The target is a serine/threonine protein kinase from Actinomadura, and the sequence used here may be just one domain of it. The binding site spans strands, neighbouring helices and several loops. The binder is a nanobody, and each chain is numbered sequentially as shown, without antibody numbering conventions.

Target: MTFTDPAEGVTRGLAFQRLGSSFQSPGDALASAIGQMKNDPDAYPDFEQESFDRDVSYKYGPAAELQFTFTKNGTPGRTRVRVFKSDGVFYQVLLATDQAHWDESVTYYEQFLRSLELTP

Starting nanobody: QVQLVESGGGLVQAGGSLRLSCAASGSVYSSGNMGWYRQAPGKQRELVAAIILGVFPLYADSVKGRFTISRDNAKNTVYLQMNSLKPGDTAVYYCNLDVWDGGDASDYWGQGTQVTVSS

None of these binders has been made or assayed, so every structure and binding effect is a prediction. All mutations are in the nanobody, and each mutant is compared with the parent sequence, the best design up to that point.

## Mutant 1

Leu53→Pro/Phe56→Ala/Leu58→Tyr is predicted to destabilize the complex greatly, and no reliable pose emerges. In the parent, these CDR2 residues all make hydrophobic contacts: Leu53 with target Gly13, Ala15 and Leu94; Phe56 with a pocket including Met37, Phe68, Val81 and Leu94; and Leu58 with Leu19 and Phe23. Alanine probably leaves that pocket largely empty, while proline constrains the backbone.

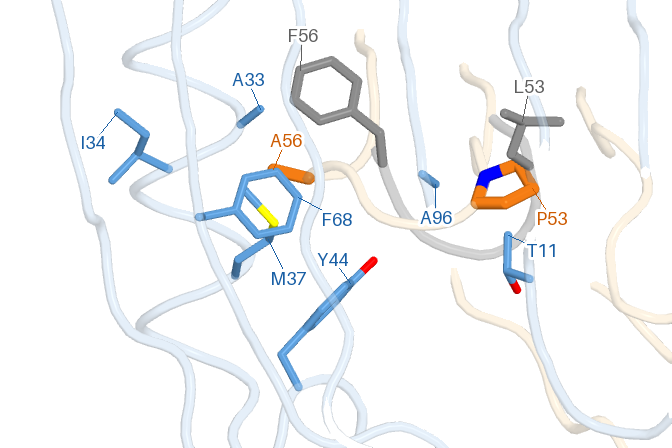
Phe56→Ala and Leu53→Pro overlaid on the parent pose near target Thr11, Met37 and Phe68, with old side chains gray, new ones orange and target residues blue. These views use one predicted model apiece and draw its polar contacts as dashes; the text goes by what most predictions agree on, which may be fewer bonds.

## Mutant 2

With Leu53→Pro/Phe56→Ser/Trp100→Phe, the modelled interaction gets much weaker. The pose is again uncertain. Serine offers a small polar group to a greasy pocket, a likely mismatch, although the proline and the change to CDR3's contact with target Thr2 and Phe3 may contribute.

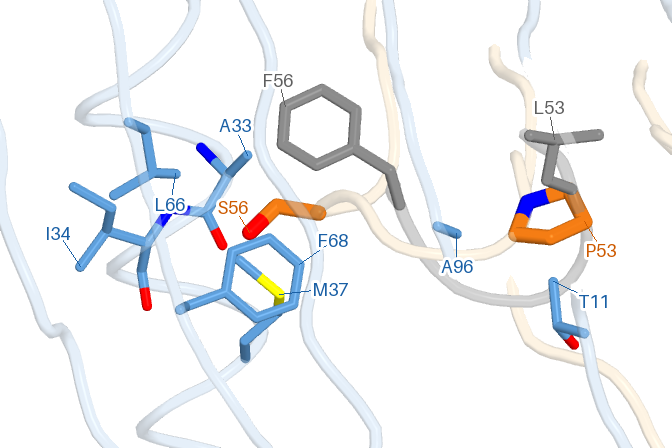
Phe56→Ser and Leu53→Pro overlaid on the parent pose near target Thr11, Met37 and Phe68.

## Mutant 3

Leu53→Ser/Leu58→Ile ranks about level with the parent, which is kept. Ile58 preserves the contacts with target Leu19 and Phe23. Ser53 only grazes target Ala15 and Leu94, and binder Ser31 loses target Thr4, so leucine's bulk at position 53 appears dispensable here.

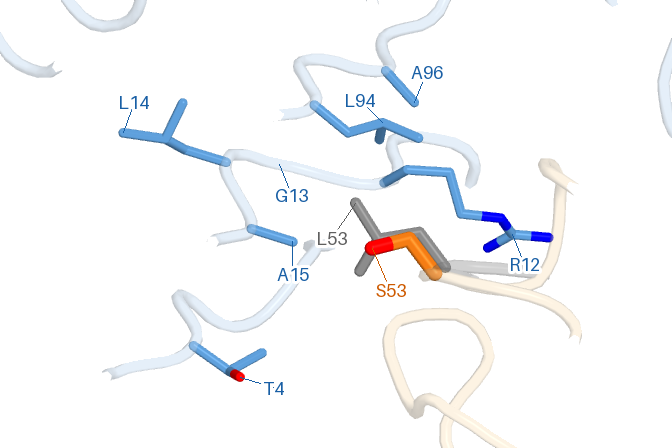
Leu53→Ser beside target Gly13, Ala15 and Leu94.

## Mutant 4

The predicted effect of Asn33→Leu/Leu58→Lys/Tyr59→Leu is negative. The mutant cannot be placed with confidence. Leucine side chains cannot replace the hydrogen bonds from Asn33 to target Thr2 and from Tyr59 to target Gln36, and Lys58 would bring charge to a nonpolar patch.

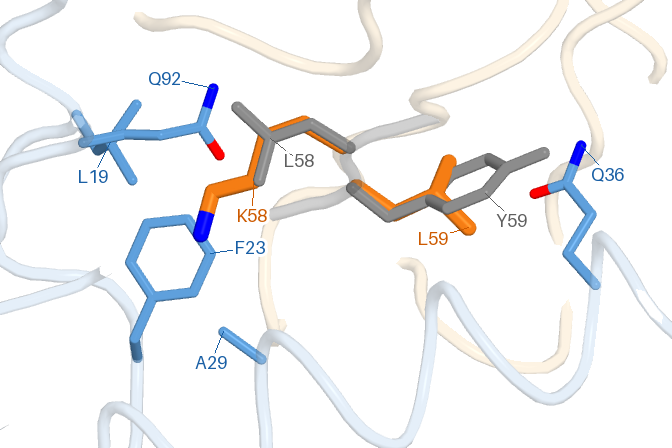
Leu58→Lys and Tyr59→Leu overlaid on the parent pose near target Leu19, Phe23 and Gln36.

## Mutant 5

Tyr29→Gly/Ile52→Leu/Leu58→Phe ranks lower and has no dependable pose. Tyr29 has no lasting target contact to lose, though glycine may loosen CDR1. The other mutations stay hydrophobic but change shape against target Leu94, Leu19 and Phe23, suggesting that hydrophobicity alone is not enough.

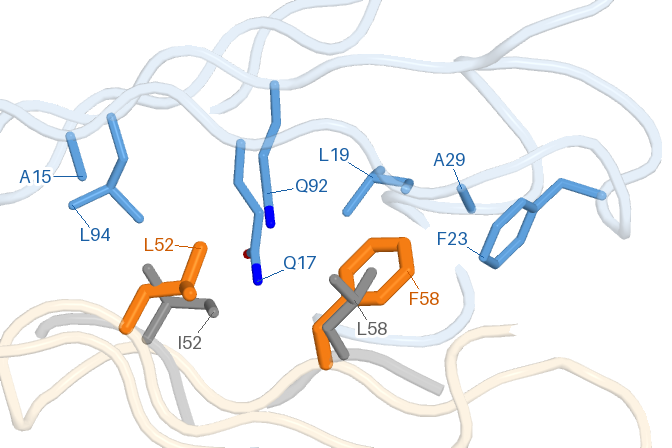
Ile52→Leu and Leu58→Phe near target Leu19, Phe23 and Leu94.

## Mutant 6

Leu53→Ile/Gly54→Leu/Asp98→Arg makes the modelled interaction much weaker, leaving the pose unresolved. In the parent, Gly54 brushes target Lys72, and Asp98 brushes target Thr2 and Gln17. Added bulk in the CDR2 turn or the charge reversal could be responsible, but such light contacts settle little.

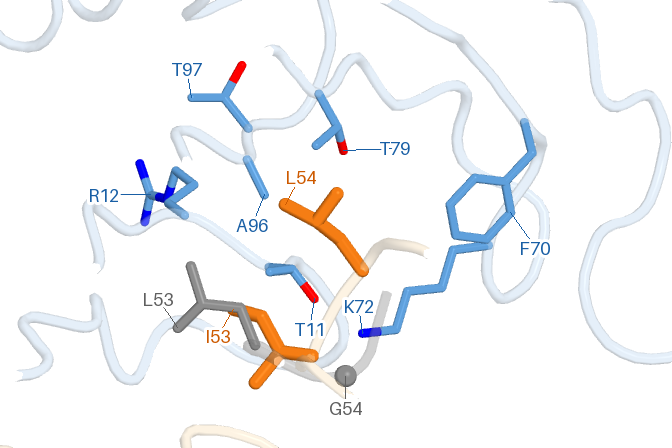
Leu53→Ile and Gly54→Leu overlaid on the parent pose near target Thr11, Phe70 and Lys72.

## Mutant 7

Asn33→Leu/Phe56→Ala ranks far lower. No trustworthy pose is found. The side-chain hydrogen bond to target Thr2 is no longer possible, and a very small residue at position 56 again accompanies a large drop. The pocket probably needs filling, though this mutation is never tested alone.

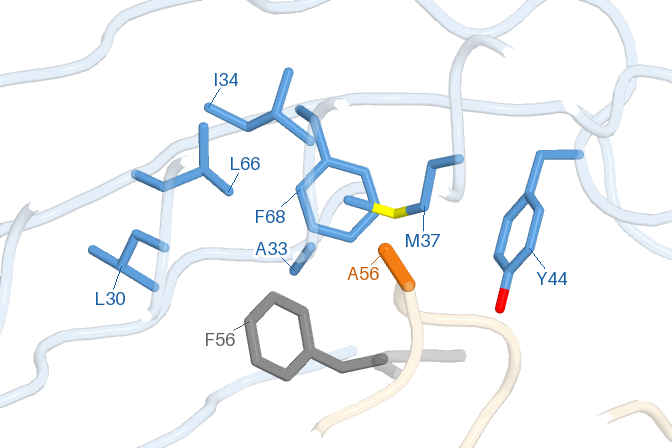
Phe56→Ala overlaid on the parent pose near target Leu30, Met37 and Phe68.

## Mutant 8

Gly54→Asn/Phe56→Leu is predicted to stabilize the complex greatly, and it becomes the parent sequence. Asn54 turns a glancing contact with target Lys72 into a hydrogen bond involving the backbone. Leu56 gives up target Leu30 and Gln92 but keeps Ala33, Met37, Phe68, Val81 and Leu94, while neighbouring binder Val55 gains target Phe68 and Thr79. Leucine may fill the pocket while letting the loop seat better, although the two mutations cannot be credited separately.

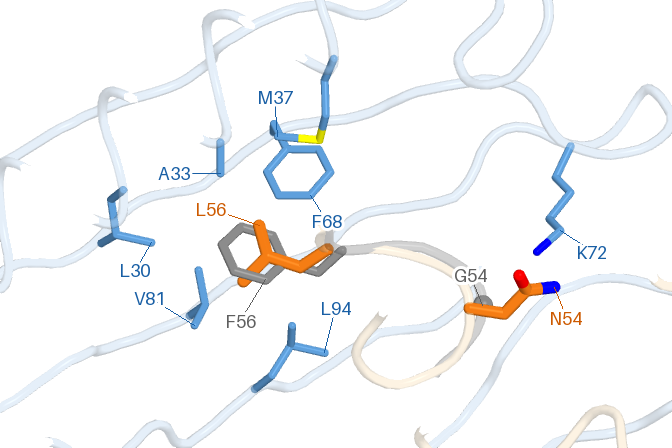
Gly54→Asn and Phe56→Leu with target Lys72, Met37, Phe68, Val81 and Leu94.

## Mutant 9

Ser30→Lys/Ile52→Trp has a strongly negative predicted effect. Lys30 loses serine's faint contacts with target Thr4 and Pro6. Trp52 keeps target Gln92 but trades Leu94 for Gln17 and Leu19, and binder Asp98 gains a hydrogen bond to target Gln17. These contacts do not explain so large a drop.

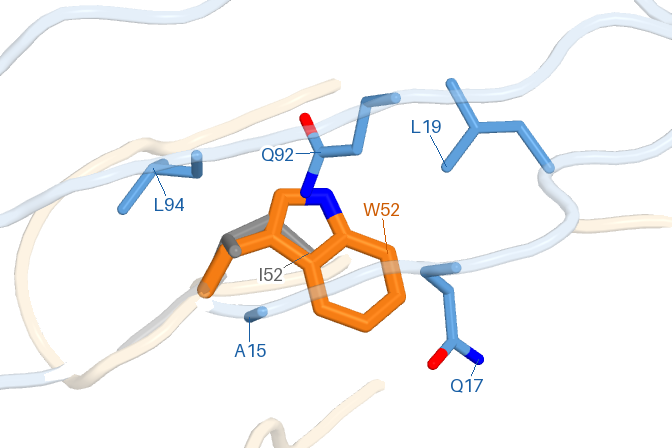
Ile52→Trp among target Gln17, Leu19, Gln92 and Leu94.

## Mutant 10

For Ile52→Lys/Pro57→Met, the modelled interaction is far weaker and the pose doubtful. Lysine would put a charge where isoleucine meets target Gln92 and Leu94. Methionine removes the rigid ring that rests on target Gln36 and Met37 and may help shape CDR2.

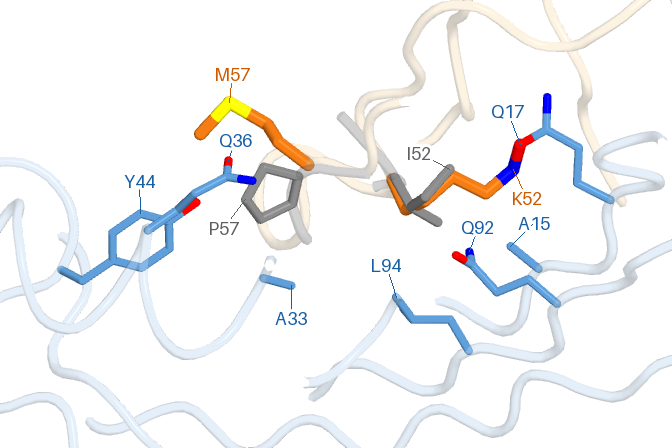
Ile52→Lys and Pro57→Met near target Gln92, Leu94 and Gln36.

## Mutant 11

Ser31→Thr/Asn33→Gly ranks lower. Thr31 makes only slight contact with target Thr4, where serine sits snugly. Gly33 loses the hydrogen bond that Asn33 makes to target Gln17 in this parent. CDR1 thus gives up contact and gains nothing evident in return.

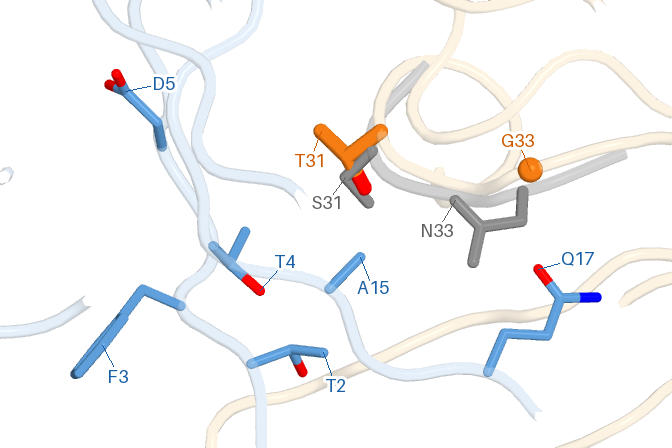
Ser31→Thr and Asn33→Gly near target Thr4 and Gln17.

## Mutant 12

A large predicted destabilization follows Ser30→Tyr/Ser31→Arg/Gly32→Leu/Val55→Gly. The placement is unreliable. The CDR1 mutations add bulk near the target's N-terminal loop, while Gly55 removes the side chain lying against target Phe68, Phe70 and Thr79. Either crowding or lost hydrophobic burial could account for the result.

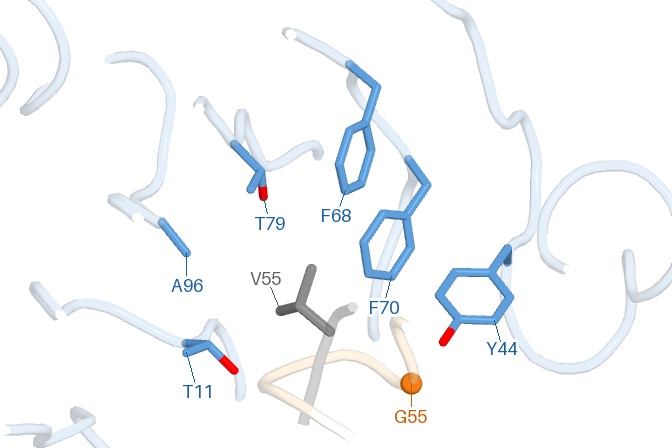
Val55→Gly overlaid on the parent pose near target Phe68, Phe70 and Thr79.

## Mutant 13

With Gly32→Ile/Pro57→Lys/Tyr59→Leu, the modelled interaction gets weaker. Position 32 still has no persistent contact. Lys57 replaces proline's close fit against target Gln36 and Met37 with fleeting contacts, including one with Asp40. Leu59 still meets target Gln36 but lacks the hydrogen bond, and binder Ser31 loses target Thr4. The nearby acid apparently does not repay these losses.

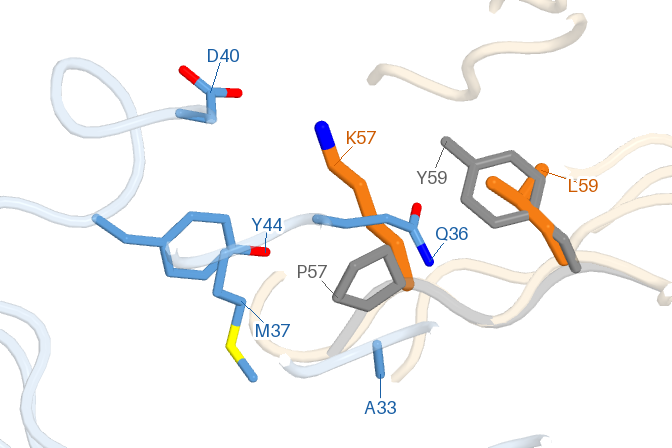
Pro57→Lys and Tyr59→Leu near target Gln36, Met37 and Asp40.

## Mutant 14

Ser31→Asn/Asn33→Ser/Ile52→Tyr/Trp100→Phe ranks higher, and all four mutations enter the parent sequence. Tyr52 exchanges target Leu94 for Gln17 and Leu19 while keeping Gln92. Asn31 trades target Thr4 for light contact with Phe3 and Arg12, Ser33 loses the hydrogen bond to Gln17, and Phe100 leaves Phe3. Elsewhere, binder Val55 swaps target Phe68 for Ala96, and binder Leu53 loses target Thr11.

The contacts do not account for the gain, especially since Trp52 reaches the same partners in a much lower-ranked mutant.

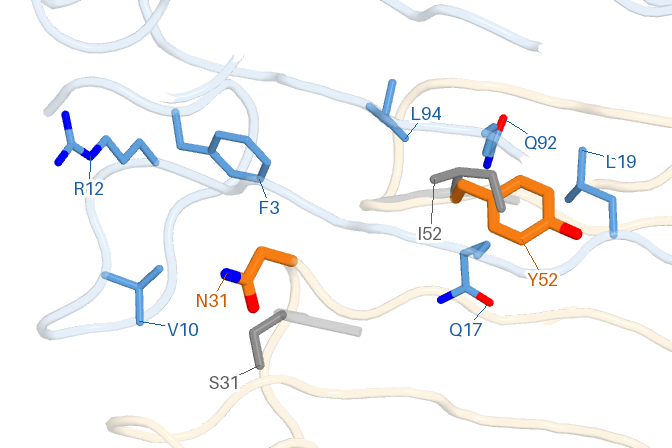
Ile52→Tyr and Ser31→Asn near target Gln17, Leu19, Gln92, Phe3 and Arg12.

## Mutant 15

The predicted effect of Ser33→Thr/Asn54→Met/Pro57→Arg is strongly negative, with no credible pose. In this parent, Ser33 and Asn54 only skim target Gln17 and Lys72, whereas Pro57 nestles against target Ala33, Gln36 and Met37. Losing proline is a plausible cause, though methionine may also disturb the turn.

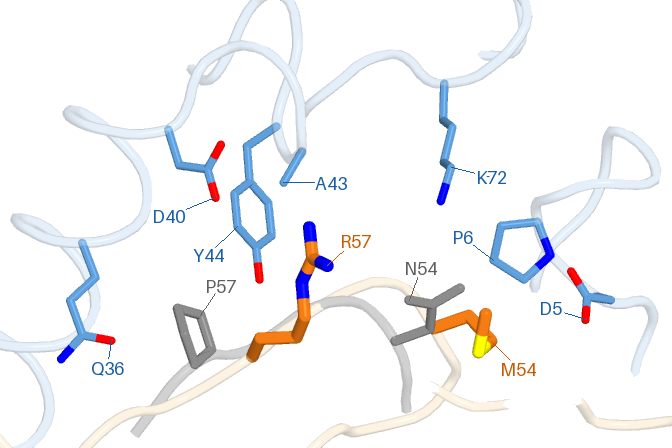
Pro57→Arg and Asn54→Met near target Gln36, Asp40 and Lys72.

## Mutant 16

Tyr29→Met/Leu53→Val/Pro57→Phe ranks far lower, and its binding mode is uncertain. Tyr29 has no stable contact. Valine shortens the side chain facing target Gly13, Ala15 and Leu94, but serine was tolerated there earlier. Suspicion therefore falls more on Phe57, which is bulkier than proline and lacks its backbone constraint.

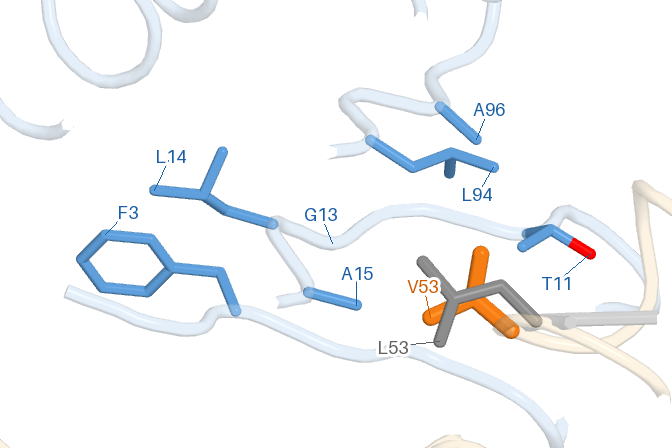
Leu53→Val beside target Gly13, Ala15 and Leu94.

## Mutant 17

Tyr52→Gln/Val55→Asn/Leu56→Ile/Leu58→Gln is predicted to destabilize the complex severely. No convincing pose remains. Polar amides replace side chains that meet target Leu19, Phe70 and Ala96, and isoleucine changes the branching in the pocket formed by Phe68, Val81 and Leu94. Together they probably spoil CDR2's hydrophobic face.

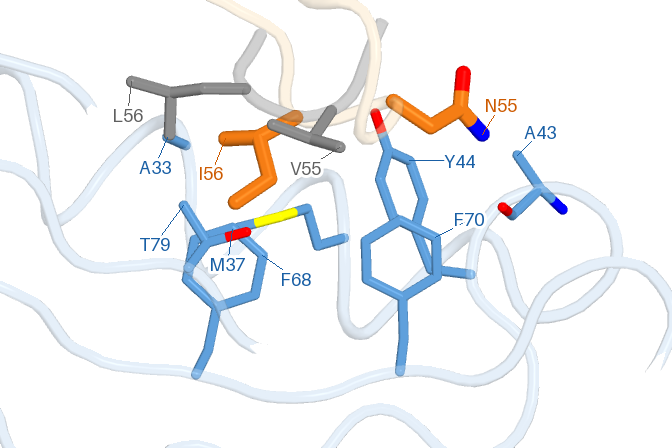
Val55→Asn and Leu56→Ile overlaid on the parent pose near target Met37, Phe68 and Phe70.

## Mutant 18

With Tyr29→Phe/Tyr52→Ile/Asp98→Asn, the modelled interaction gets stronger, and the mutations are kept. Phe29, like tyrosine, makes no sustained contact. The restored Ile52 leaves target Gln17 and Leu19 and regains Leu94, while neutral Asn98 settles against Gln17, which aspartate only grazes.

Binder Leu47 gains target Leu19, and binder Leu53 gains Leu14 and recovers its backbone hydrogen bond to Thr11. Binder Ile69 loses its backbone bond to target Gln36. The benefit may lie in this overall reseating, since no mutation is isolated.

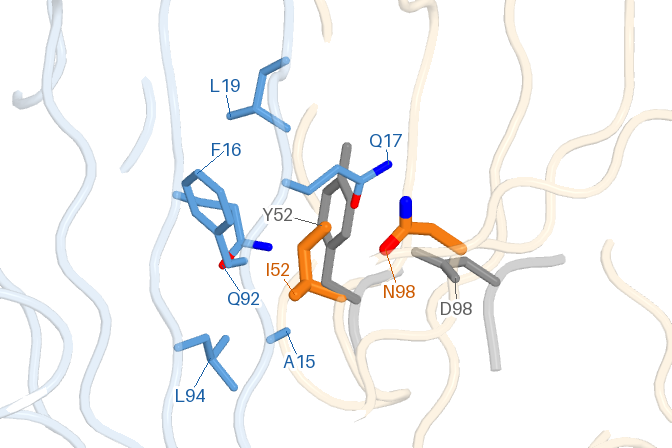
Tyr52→Ile and Asp98→Asn near target Gln17, Leu19, Gln92 and Leu94.

## What the target wants

Mutant 18 is the best design overall. It ranks far above the start, has a confidently predicted interface, and carries Tyr29→Phe/Ser31→Asn/Asn33→Ser/Gly54→Asn/Phe56→Leu/Asp98→Asn/Trp100→Phe.

Final nanobody: QVQLVESGGGLVQAGGSLRLSCAASGSVFSNGSMGWYRQAPGKQRELVAAIILNVLPLYADSVKGRFTISRDNAKNTVYLQMNSLKPGDTAVYYCNLNVFDGGDASDYWGQGTQVTVSS

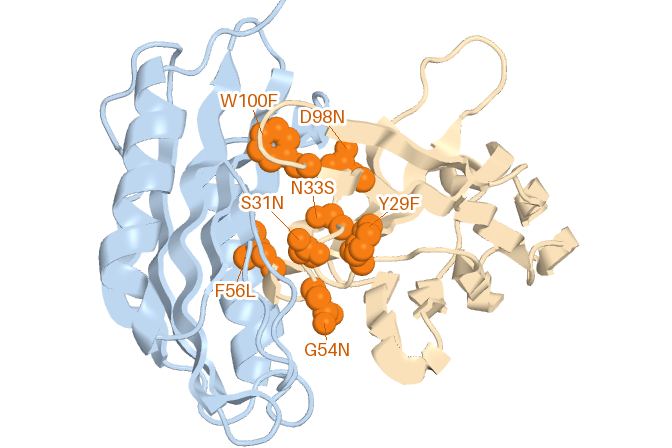
The final complex, with the target pale blue, the binder pale orange and side chains that differ from the start as orange spheres.

The predictions favor a compact hydrophobic CDR2. Leu56 occupies the pocket of target Ala33, Phe68, Val81 and Leu94. Val55 meets target Phe70 and Ala96 and makes a backbone hydrogen bond to Tyr44, while Pro57 rests on Met37. Ile52 and Leu53 cover target Leu94, although position 52 also accepts tyrosine and position 53 serine. Position 58 suits leucine or isoleucine against target Leu19.

Around this core, the final model places binder Phe100 against target Leu14, Ala15, Phe16 and Phe112, and binder Leu47 against Leu19 and Phe23. Polar residues line the rim: binder Tyr37 and Asn98 meet target Gln17, Tyr59 meets Gln36, and Glu46 and Asp61 hydrogen-bond to the loop around Ser22.

With the caution that every mutant combines changes, the predictions argue against very small residues at binder position 56, glycine or asparagine at 55, any tested replacement of Pro57, and lysine or glutamine at 52 and 58.